The target is a bacterial rhodanese domain-containing protein.

Target sequence: MATPVMAHDSAKAKEFFEAKMAFTTGPVELERMMKNKEVNVVDVRAAEDYAEGHIPGAVSLPKDQWAGLKGLRKDKVNVLYCYSQVCHLAATAAVQFAGQGYPIMELEGGWRWWKDDGFDVEK

Starting nanobody, numbered sequentially along the chain: QVQLQESGGGLVQAGGSLRLSCKASGITSDLSTMTWYRQAPGKERELVALIYYPSFIFTVDSVKGRFTISRDNVQNTVYLEMNNLKPEDTAVYYCNAGKKGSADDYWGQGTQVTVSS

Predicted structure:
């Protein structure tokens, strides 16, 4: 059965977008937070891709290592990124790590937008 | 064009309390974060607590349960309530404000907190 057109819930939409603003960041803002040492940047891509290039100072935490929580910090906001804007890996990691009490944000655009927009990279 | 003014620092005995204030003035409508940092002599500046607009709050584990960050939207002021202070909390406390999606941030001049044993 189709959901009625009037089923849209404006209060729920507001709540979601407020949370989105609080739990996501972009490359320009992330670069600033990195300079201020506010954040711990966490790369959840495959280790091989991390080795070929990553955001400066990022910790490598590929999916097979998530259970160990290695490199995550409870004294900083952990900013997670994966390959691209449509990669669900970082959001999936965020659900698990936030469930363990870690402060989490997601980098919008992932590695692809960071690199393609010409921000600094590290090997 | 944002100016930040910290106040409320001072000398306090261990176990005591202080309330720091950070008042923002100027063009404040786009501020998305307000953050307290501290820096002890000879140490790197460290994050203490932050608030993301509208209401997400983060406090580092070393002060969790003792320090509370809050905001007064009418006064454009962020507070750091510091309870059960310890000598290790001695530092200059700085306020920082950032705008969502921007490279720009703003710093106060800092306020000294000294906790005697």
């Amino acid at each position: 059965m189709a959901t009625p057109v009037m089923a849209h819930d404006s209060a729920k939409a507001k709540e979601f977008f407020e949370a989105k603003m609080a739990f996501t960041t972009g490359p320009v803002e992330l670069e600033r937070m990195m300079k201020n040492k506010e954040v711990n940047v966490v790369d959840v891509r495959a280790a091989e891709d991390y080795a070929e290039g990553h955001i400066p100072g990022a910790v490598s935490l590929p999916k097979d290592q998530w259970a160990g929580l290695k490199g995550l910090r409870k004294d900083k906001v952990n900013v997670l990124y994966c390959y691209s804007q449509v990669c669900h890996l970082a959001a999936t990691a965020a659900v698990q790590f936030a469930g363990q009490g870690y402060p989490i944000m997601e980098l919008e655009g992932g590695w692809r937008w960071w690199k393609d927009d010409g921000f600094d990279v590290e090997k | 064009q944002v100016q930040l003014q910290e106040s409320g620092g001072g000398l306090v005995q261990a176990g005591g309390s202080l309330r720091l204030s950070c008042k923002a003035s100027g063009i404040t409508s786009d501020l998305s974060t307000m953050t307290w940092y501290r820096q002890a002599p000879g140490k790197e500046r460290e994050l203490v607590a932050l608030i993301y607009y509208p209401s997400f709050i983060f406090t580092v584990d070393s002060v969790k349960g003792r320090f509370t960050i809050s905001r007064d939207n009418v006064q454009n002021t962020v507070y750091l309530e510091m309870n059960n202070l310890k000598p290790e909390d001695t530092a200059v406390y700085y306020c920082n404000a950032g705008k969502k999606g921007s490279a720009d941030d703003y710093w106060g001049q800092g306020t000294q907190v000294t906790v005697s044993s």

All structures and binding effects described here are computed, and none has been measured.

The first design makes the change Y52→R, which is predicted to enhance binding. Tyrosine at this CDR2 position rests against target M105. Arginine keeps that contact, hydrogen-bonds to the backbone of target A22 and T24, and forms a salt bridge with target E29. Its long stem and charged tip probably suit a site where nonpolar surface adjoins polar acceptors. This design becomes the running best.

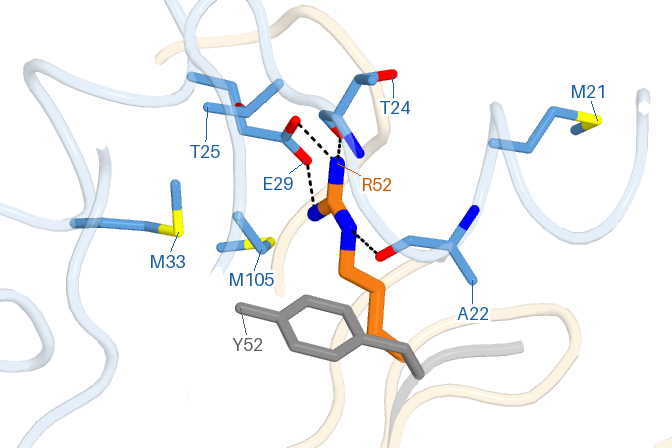
Y52→R, with the old side chain in gray, the new one in orange and target residues including A22, T24, E29 and M105 in blue. Only one of the repeated predictions is pictured each time, with dashes for its possible hydrogen bonds; the text follows the consensus of the predictions, so the two can differ.

The K100→R mutant looks like an improvement in the predictions. In the running best, this CDR3 lysine only grazes target M21, T24 and E29. Arginine lies against target M21 and hydrogen-bonds to its backbone, while the backbone of binder G101 gains a bond to target E29. The charge is unchanged, so the benefit plausibly comes from arginine's reach and broader hydrogen-bonding group. R100 is carried forward.

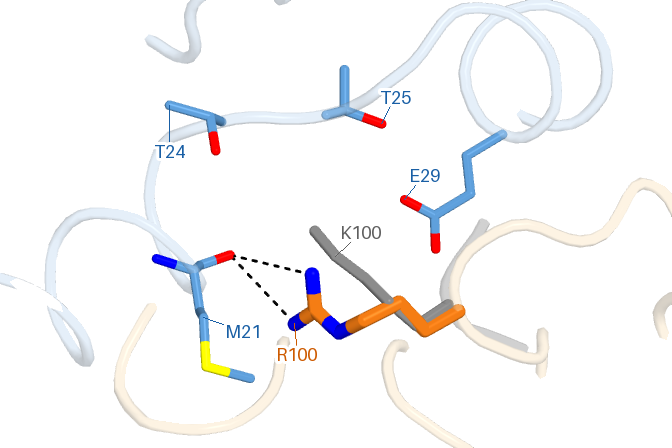
K100→R beside target M21, T24, T25 and E29.

Our model suggests that F56→Q has little effect on recognition of the target. The CDR2 phenylalanine covers target A22, F23, V77 and M105, whereas glutamine retains only A22 and F23. Binder R52 draws closer to target A22, which may offset the loss. An aromatic ring appears dispensable here, but the running best keeps F56.

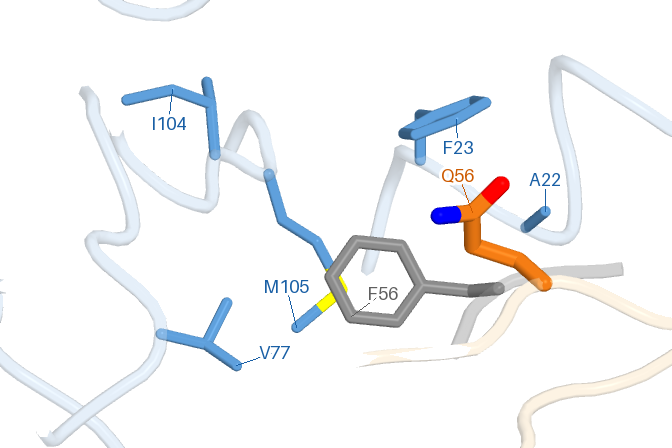
F56→Q among target A22, F23, V77 and M105.

For S32→H/L50→E/S55→M, the prediction is much weaker binding. In CDR1, histidine trades the serine's hydrogen bond to target E29 for contact with target M21. In CDR2, glutamate replaces a loosely engaged leucine and brings negative charge close to target E38, while M55 finds no stable partner. The lost bond and the repulsion are both plausible causes, and the design is set aside.

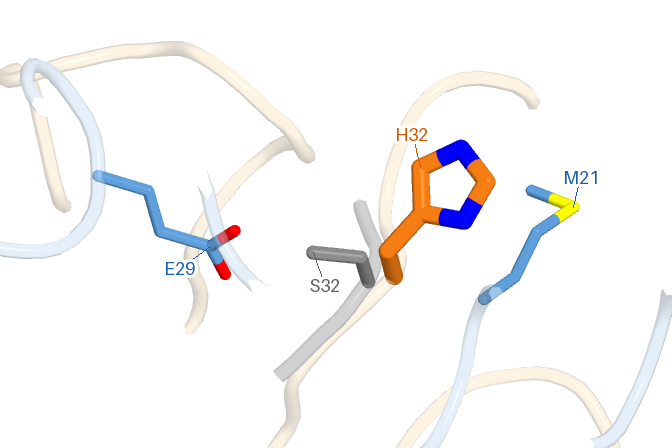
S32→H near target M21 and E29.

The Y53→W/F56→V/A103→E mutant looks roughly equivalent to the running best in modelled binding. Tryptophan shifts the contact at CDR2 position 53 from target M21 to E18, and valine keeps target A22 and F23 but lets go of V77 and M105. In CDR3, E103 approaches the like-charged target E31. New backbone bonds from binder R52 and R100 may compensate. None of the changes is retained.

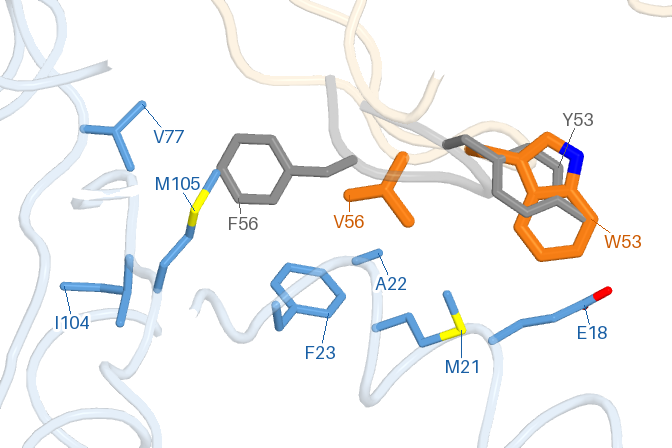
F56→V and Y53→W with target E18, M21, A22, F23, V77 and M105.

The model suggests that L31→I/P54→E enhances recognition. Neither leucine nor isoleucine at CDR1 position 31 holds a contact, and glutamate in CDR2 gives up the proline's packing on target E18, M21 and A22. The gains lie elsewhere: binder R52 and R100 bond to the backbone of target A22 and T24, respectively, and binder Y53 settles on A22, although binder G101 loses its bond. Removing proline may let the loop resettle, but the changes are not separated. Both enter the running best.

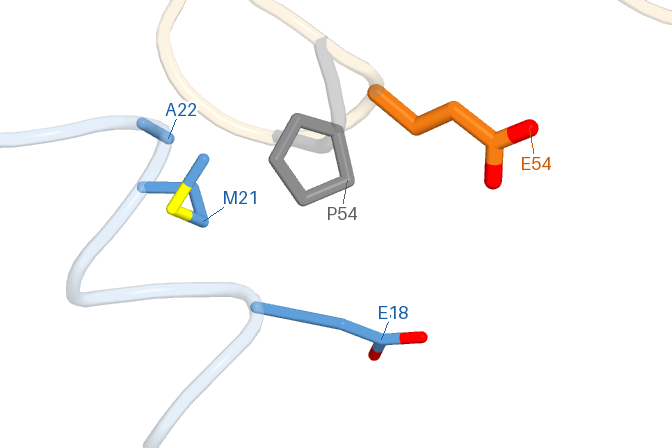
P54→E beside target E18, M21 and A22.

With L50→G/F58→Y/R100→I, binding is predicted to fall. F58, in CDR2, lies across target K74, D75, K76, V77 and P103; tyrosine hydrogen-bonds to target E38 but keeps only V77 from that patch. Isoleucine loses all of R100's interactions, including its bonds to target M21 and T24 and a salt bridge with target E108. Glycine removes L50's slight contact. These combined losses probably outweigh the new bond, and the design is discarded.

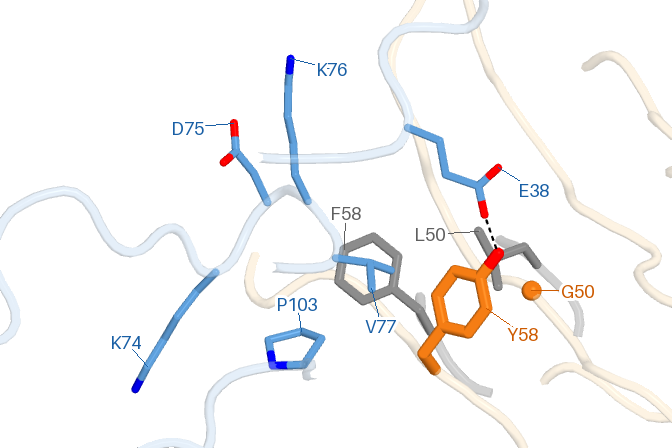
F58→Y and L50→G with target E38, K74 to V77 and P103.

The S32→D/S55→V/N96→R mutant looks like a large step backward in the predictions. Aspartate replaces a hydrogen bond to target E29 with a like charge, and binder R52 loses its salt bridge to that glutamate. D32 does pair with target R32, and R96 with target E38, but R96 also crowds the positive charge of target R32. V55 adds packing on target A22. Salt bridges seem a poor bargain when they bring repulsion with them, and the running best stands.

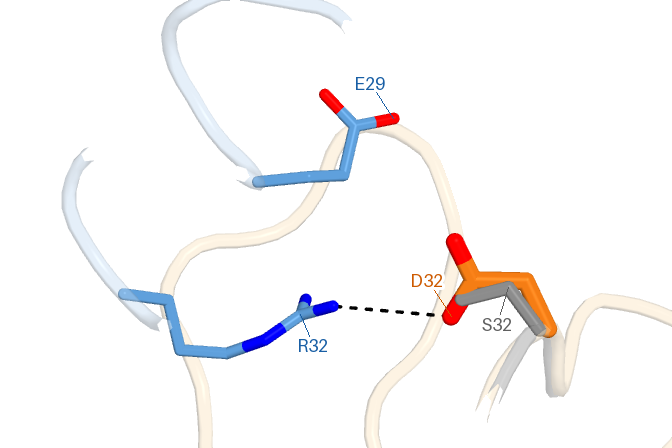
Binder S32→D near target E29 and R32.

Our model suggests that A103→I leaves recognition essentially unchanged. Alanine merely brushes target V28 and R32, while isoleucine leans on target E31 and R32. Extra nonpolar contact with these flexible, charged side chains apparently adds little, so alanine stays.

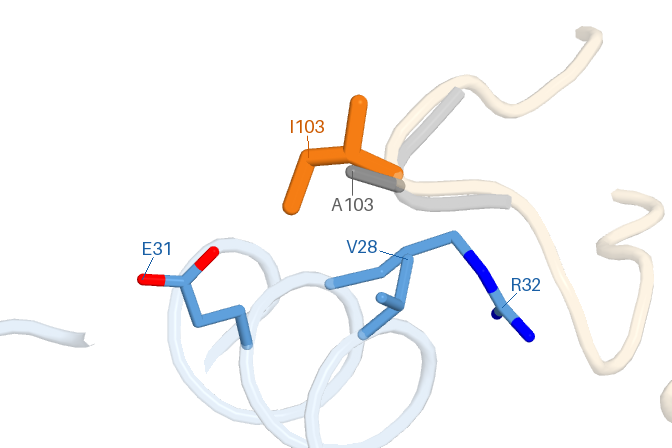
A103→I beside target V28, E31 and R32.

For F58→E/G101→R/A103→D, the predicted result is a sharp loss of binding. Glutamate retains target V77 and P103 but abandons the K74 to K76 loop covered by the ring. R101, like glycine, hardly reaches target V28. D103 touches V28 and pairs with target K35, yet sits near target E31, and binder K99 loses its backbone bond to target R32. Reduced packing and a disturbed CDR3 may both contribute. The changes are dropped.

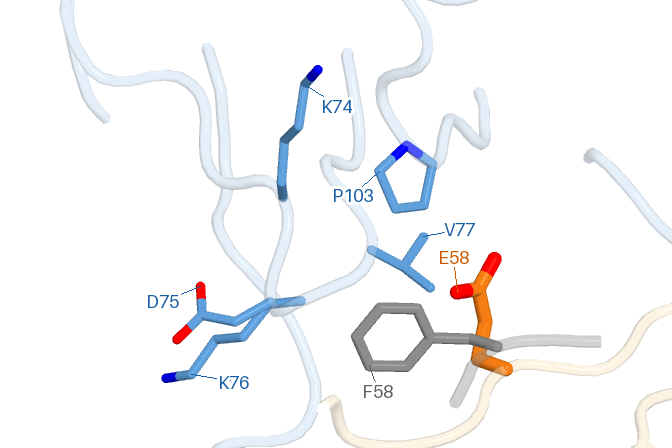
F58→E against target K74 to V77 and P103.

The T33→R/Y53→L/G101→F mutant also looks far poorer in modelled binding. Where the CDR1 threonine only skims target E29, arginine forms salt bridges with target E29 and E38 and rests on target M33. Leucine preserves Y53's contacts with target M21 and A22, and F101 has no steady partner. Binder Y37 stops packing on target E38, but the contacts do not explain so large a decline. The running best is unchanged.

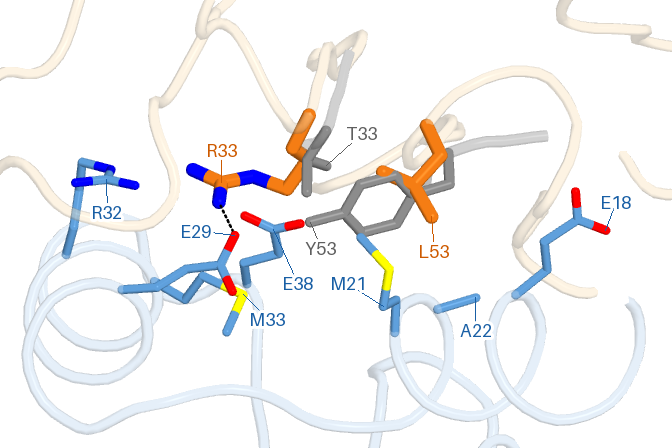
T33→R and Y53→L with target M21, A22, E29, M33 and E38.

The model suggests that F58→Y/R100→N/G101→E hinders recognition. This time tyrosine keeps most of the ring's packing and hydrogen-bonds to the backbone of target K74, D75 and K76. E101 bonds to the backbone of target G26, V28 and E29, at the price of nearing E29's charge. Asparagine loses R100's hold on target M21, T24 and E108. That loss or the repulsion could explain the result, and the design is not kept.

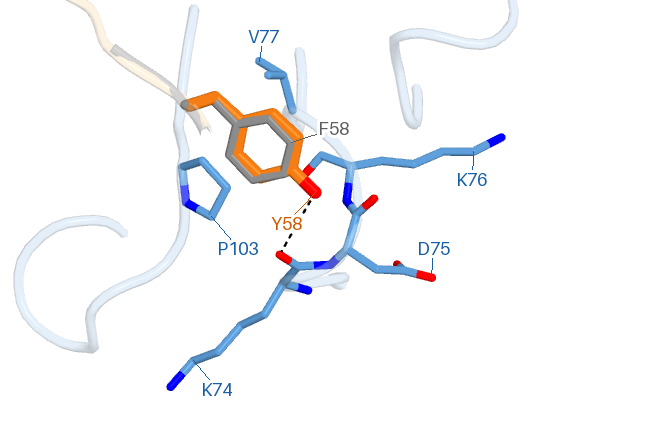
F58→Y against target K74 to V77 and P103.

With S32→R/G101→M, predicted binding drops steeply. The new arginine turns the serine's hydrogen bond to target E29 into a salt bridge and bonds to the backbone of target M21 and T24. Binder R100, however, loses M21, and binder K99 loses its bond to target R32, while M101 remains marginal. The arginine may be competing for an occupied site, or replacing glycine may distort CDR3. Neither change is adopted.

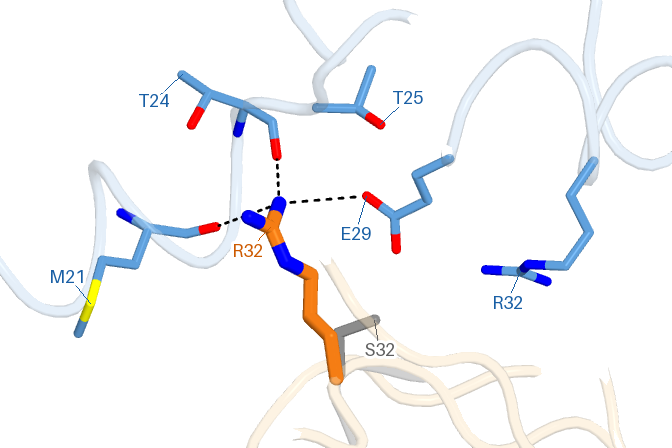
Binder S32→R near target M21, T24, E29 and R32.

The F56→R/G98→A mutant looks like a major setback in the predictions. Arginine lies along target A19, A22 and F23, leaving the nonpolar V77, I104 and M105. In CDR3, alanine presses on target R32, which glycine scarcely meets, and binder K99's backbone bond to that residue disappears. Since glutamine and valine were tolerated at position 56, the added charge or the lost glycine is a likelier cause than the missing ring. The design is set aside.

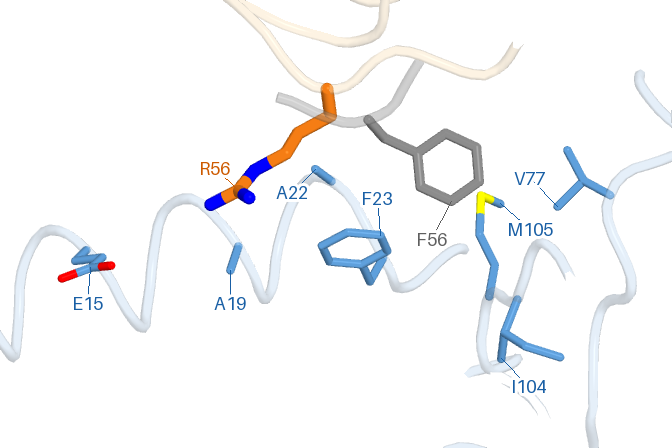
F56→R among target A19, A22, F23, V77, I104 and M105.

Our model suggests that G98→F/K99→I/D104→G strongly hinders recognition. Phenylalanine adds packing on target V28, E29 and R32, but I99 lacks the lysine's backbone bond to R32, and G104 loses the aspartate's faint contact there. Binder R100 also loosens from target M21, T24 and E29. Although binder D105 gains a salt bridge with target R32, the pattern suggests a displaced CDR3. The running best stands.

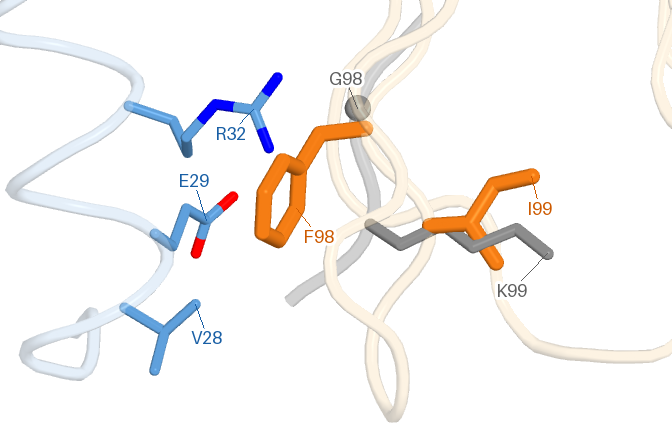
G98→F and K99→I beside target V28, E29 and R32.

The single change K99→R is predicted to make little difference to binding. Both residues hydrogen-bond to target R32 through their own backbone, so a similar side chain would be expected to serve equally well. Lysine is retained.

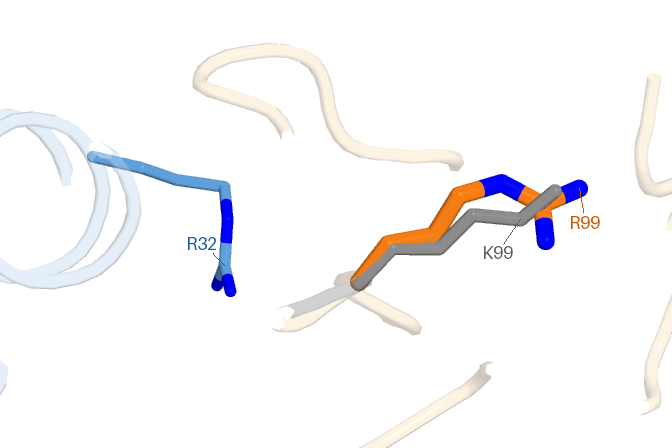
K99→R next to target R32.

The L50→H/Y53→S/G101→P mutant looks much worse in modelled binding. Serine gives up the tyrosine's packing on target M21 and A22, while H50 and P101 remain as peripheral as the residues they replace. Binder K99 loses its bond to target R32, and binder R100 switches its salt bridge from target E108 to E29. Lost packing and a proline-constrained CDR3 are both possible causes, and the design is discarded.

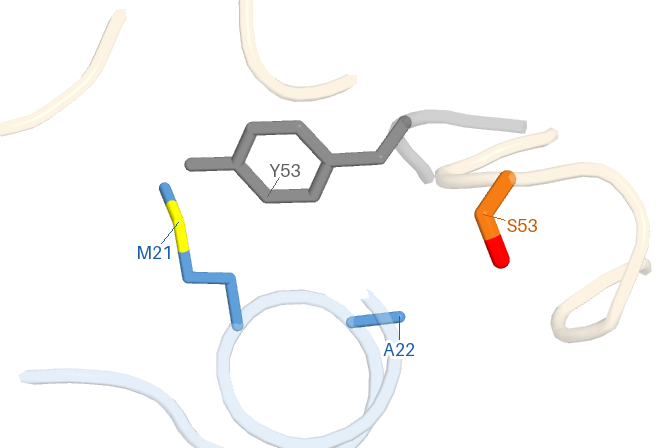
Y53→S beside target M21 and A22.

The model suggests that Y53→W/F56→I/R100→T scarcely affects recognition. Tryptophan keeps target M21 but not A22, isoleucine loses all of F56's packing, and threonine forfeits R100's bonds. Binder R52 and I57 gain contact with target A22, and binder S55 with target F23, but these gains hardly explain the neutral outcome. R100 thus appears replaceable in some settings, though the running best keeps it.

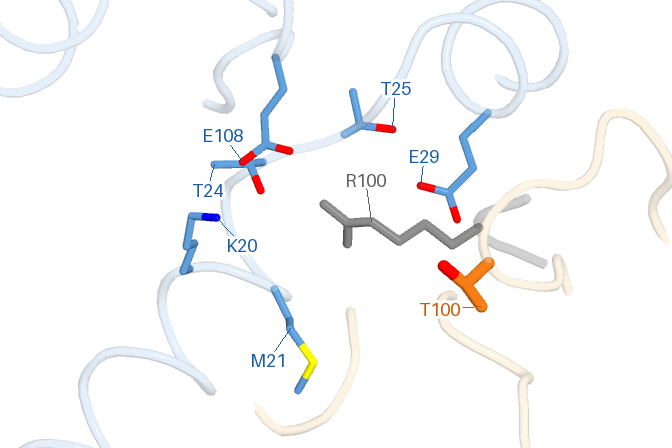
R100→T near target M21, T24, E29 and E108.

For S55→I/I57→P/T59→L, all in CDR2, the prediction is stronger binding. Isoleucine packs on target E18 and A22, which serine only grazes. Positions 57 and 59 have no steady contact before or after, but binder L50 now lies against target E38 and V77, and binder R52 against A22. Meanwhile binder F56 leaves A22, and binder R100 loses target E29 and E108. Added packing and a proline-stiffened loop may both help, and the changes are kept together.

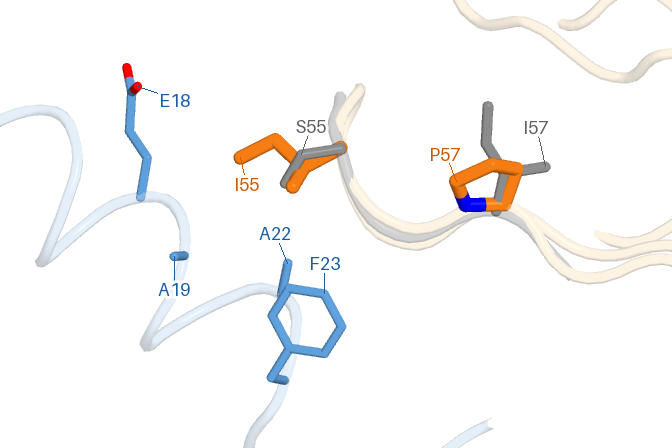
S55→I and I57→P with target E18, A19, A22 and F23.

This last design is the overall best, carrying L31→I/Y52→R/P54→E/S55→I/I57→P/T59→L/K100→R. It is predicted to bind far better than the starting nanobody, with a confidently modelled interface.

Final sequence: QVQLQESGGGLVQAGGSLRLSCKASGITSDISTMTWYRQAPGKERELVALIRYEIFPFLVDSVKGRFTISRDNVQNTVYLEMNNLKPEDTAVYYCNAGKRGSADDYWGQGTQVTVSS

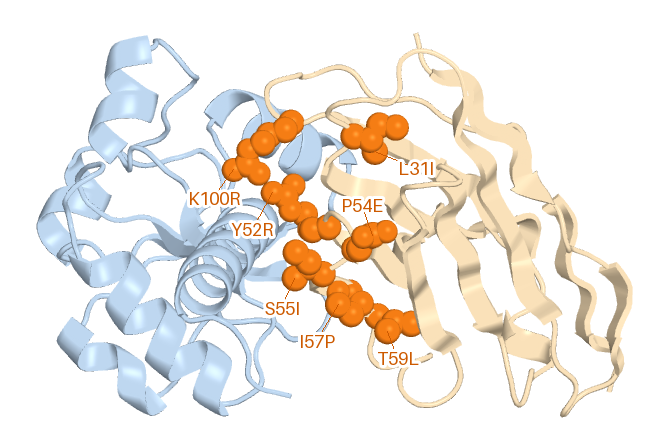
The final complex, with the target in pale blue, the binder in pale orange and side chains that differ from the start as orange spheres.

The predictions favor a binder that offers hydrogen-bond donors to the target backbone at M21, A22 and T24 and a positive charge to target E29. Arginines at binder positions 52 and 100 fill this role and are the only changes shown to help on their own, although R100 is not always required. Around them, binder S32 bonds to target E29, binder T35 and Y37 to target E38, and binder D105 to target N36, while the CDR3 backbone at 99 and 102 holds target R32.

The favored packing surface comes from CDR2: L50 against target E38 and V77, sizeable nonpolar or aromatic residues at 53 and 55 along the target helix from E18 to A22, and F58 over target K74 to V77 and P103. Position 56 tolerates several uncharged side chains, and position 103 accepts isoleucine without benefit.

The predictions argue against acidic side chains beside target E29 or E38, and against crowding further arginines into binder positions 32 and 33. They also favor keeping binder S32, L50, F58, G98 and G101, since every design that replaces one of them fares worse, though always in company with other changes. Additional salt bridges or bulk do not appear to pay when they unsettle the contacts already in place.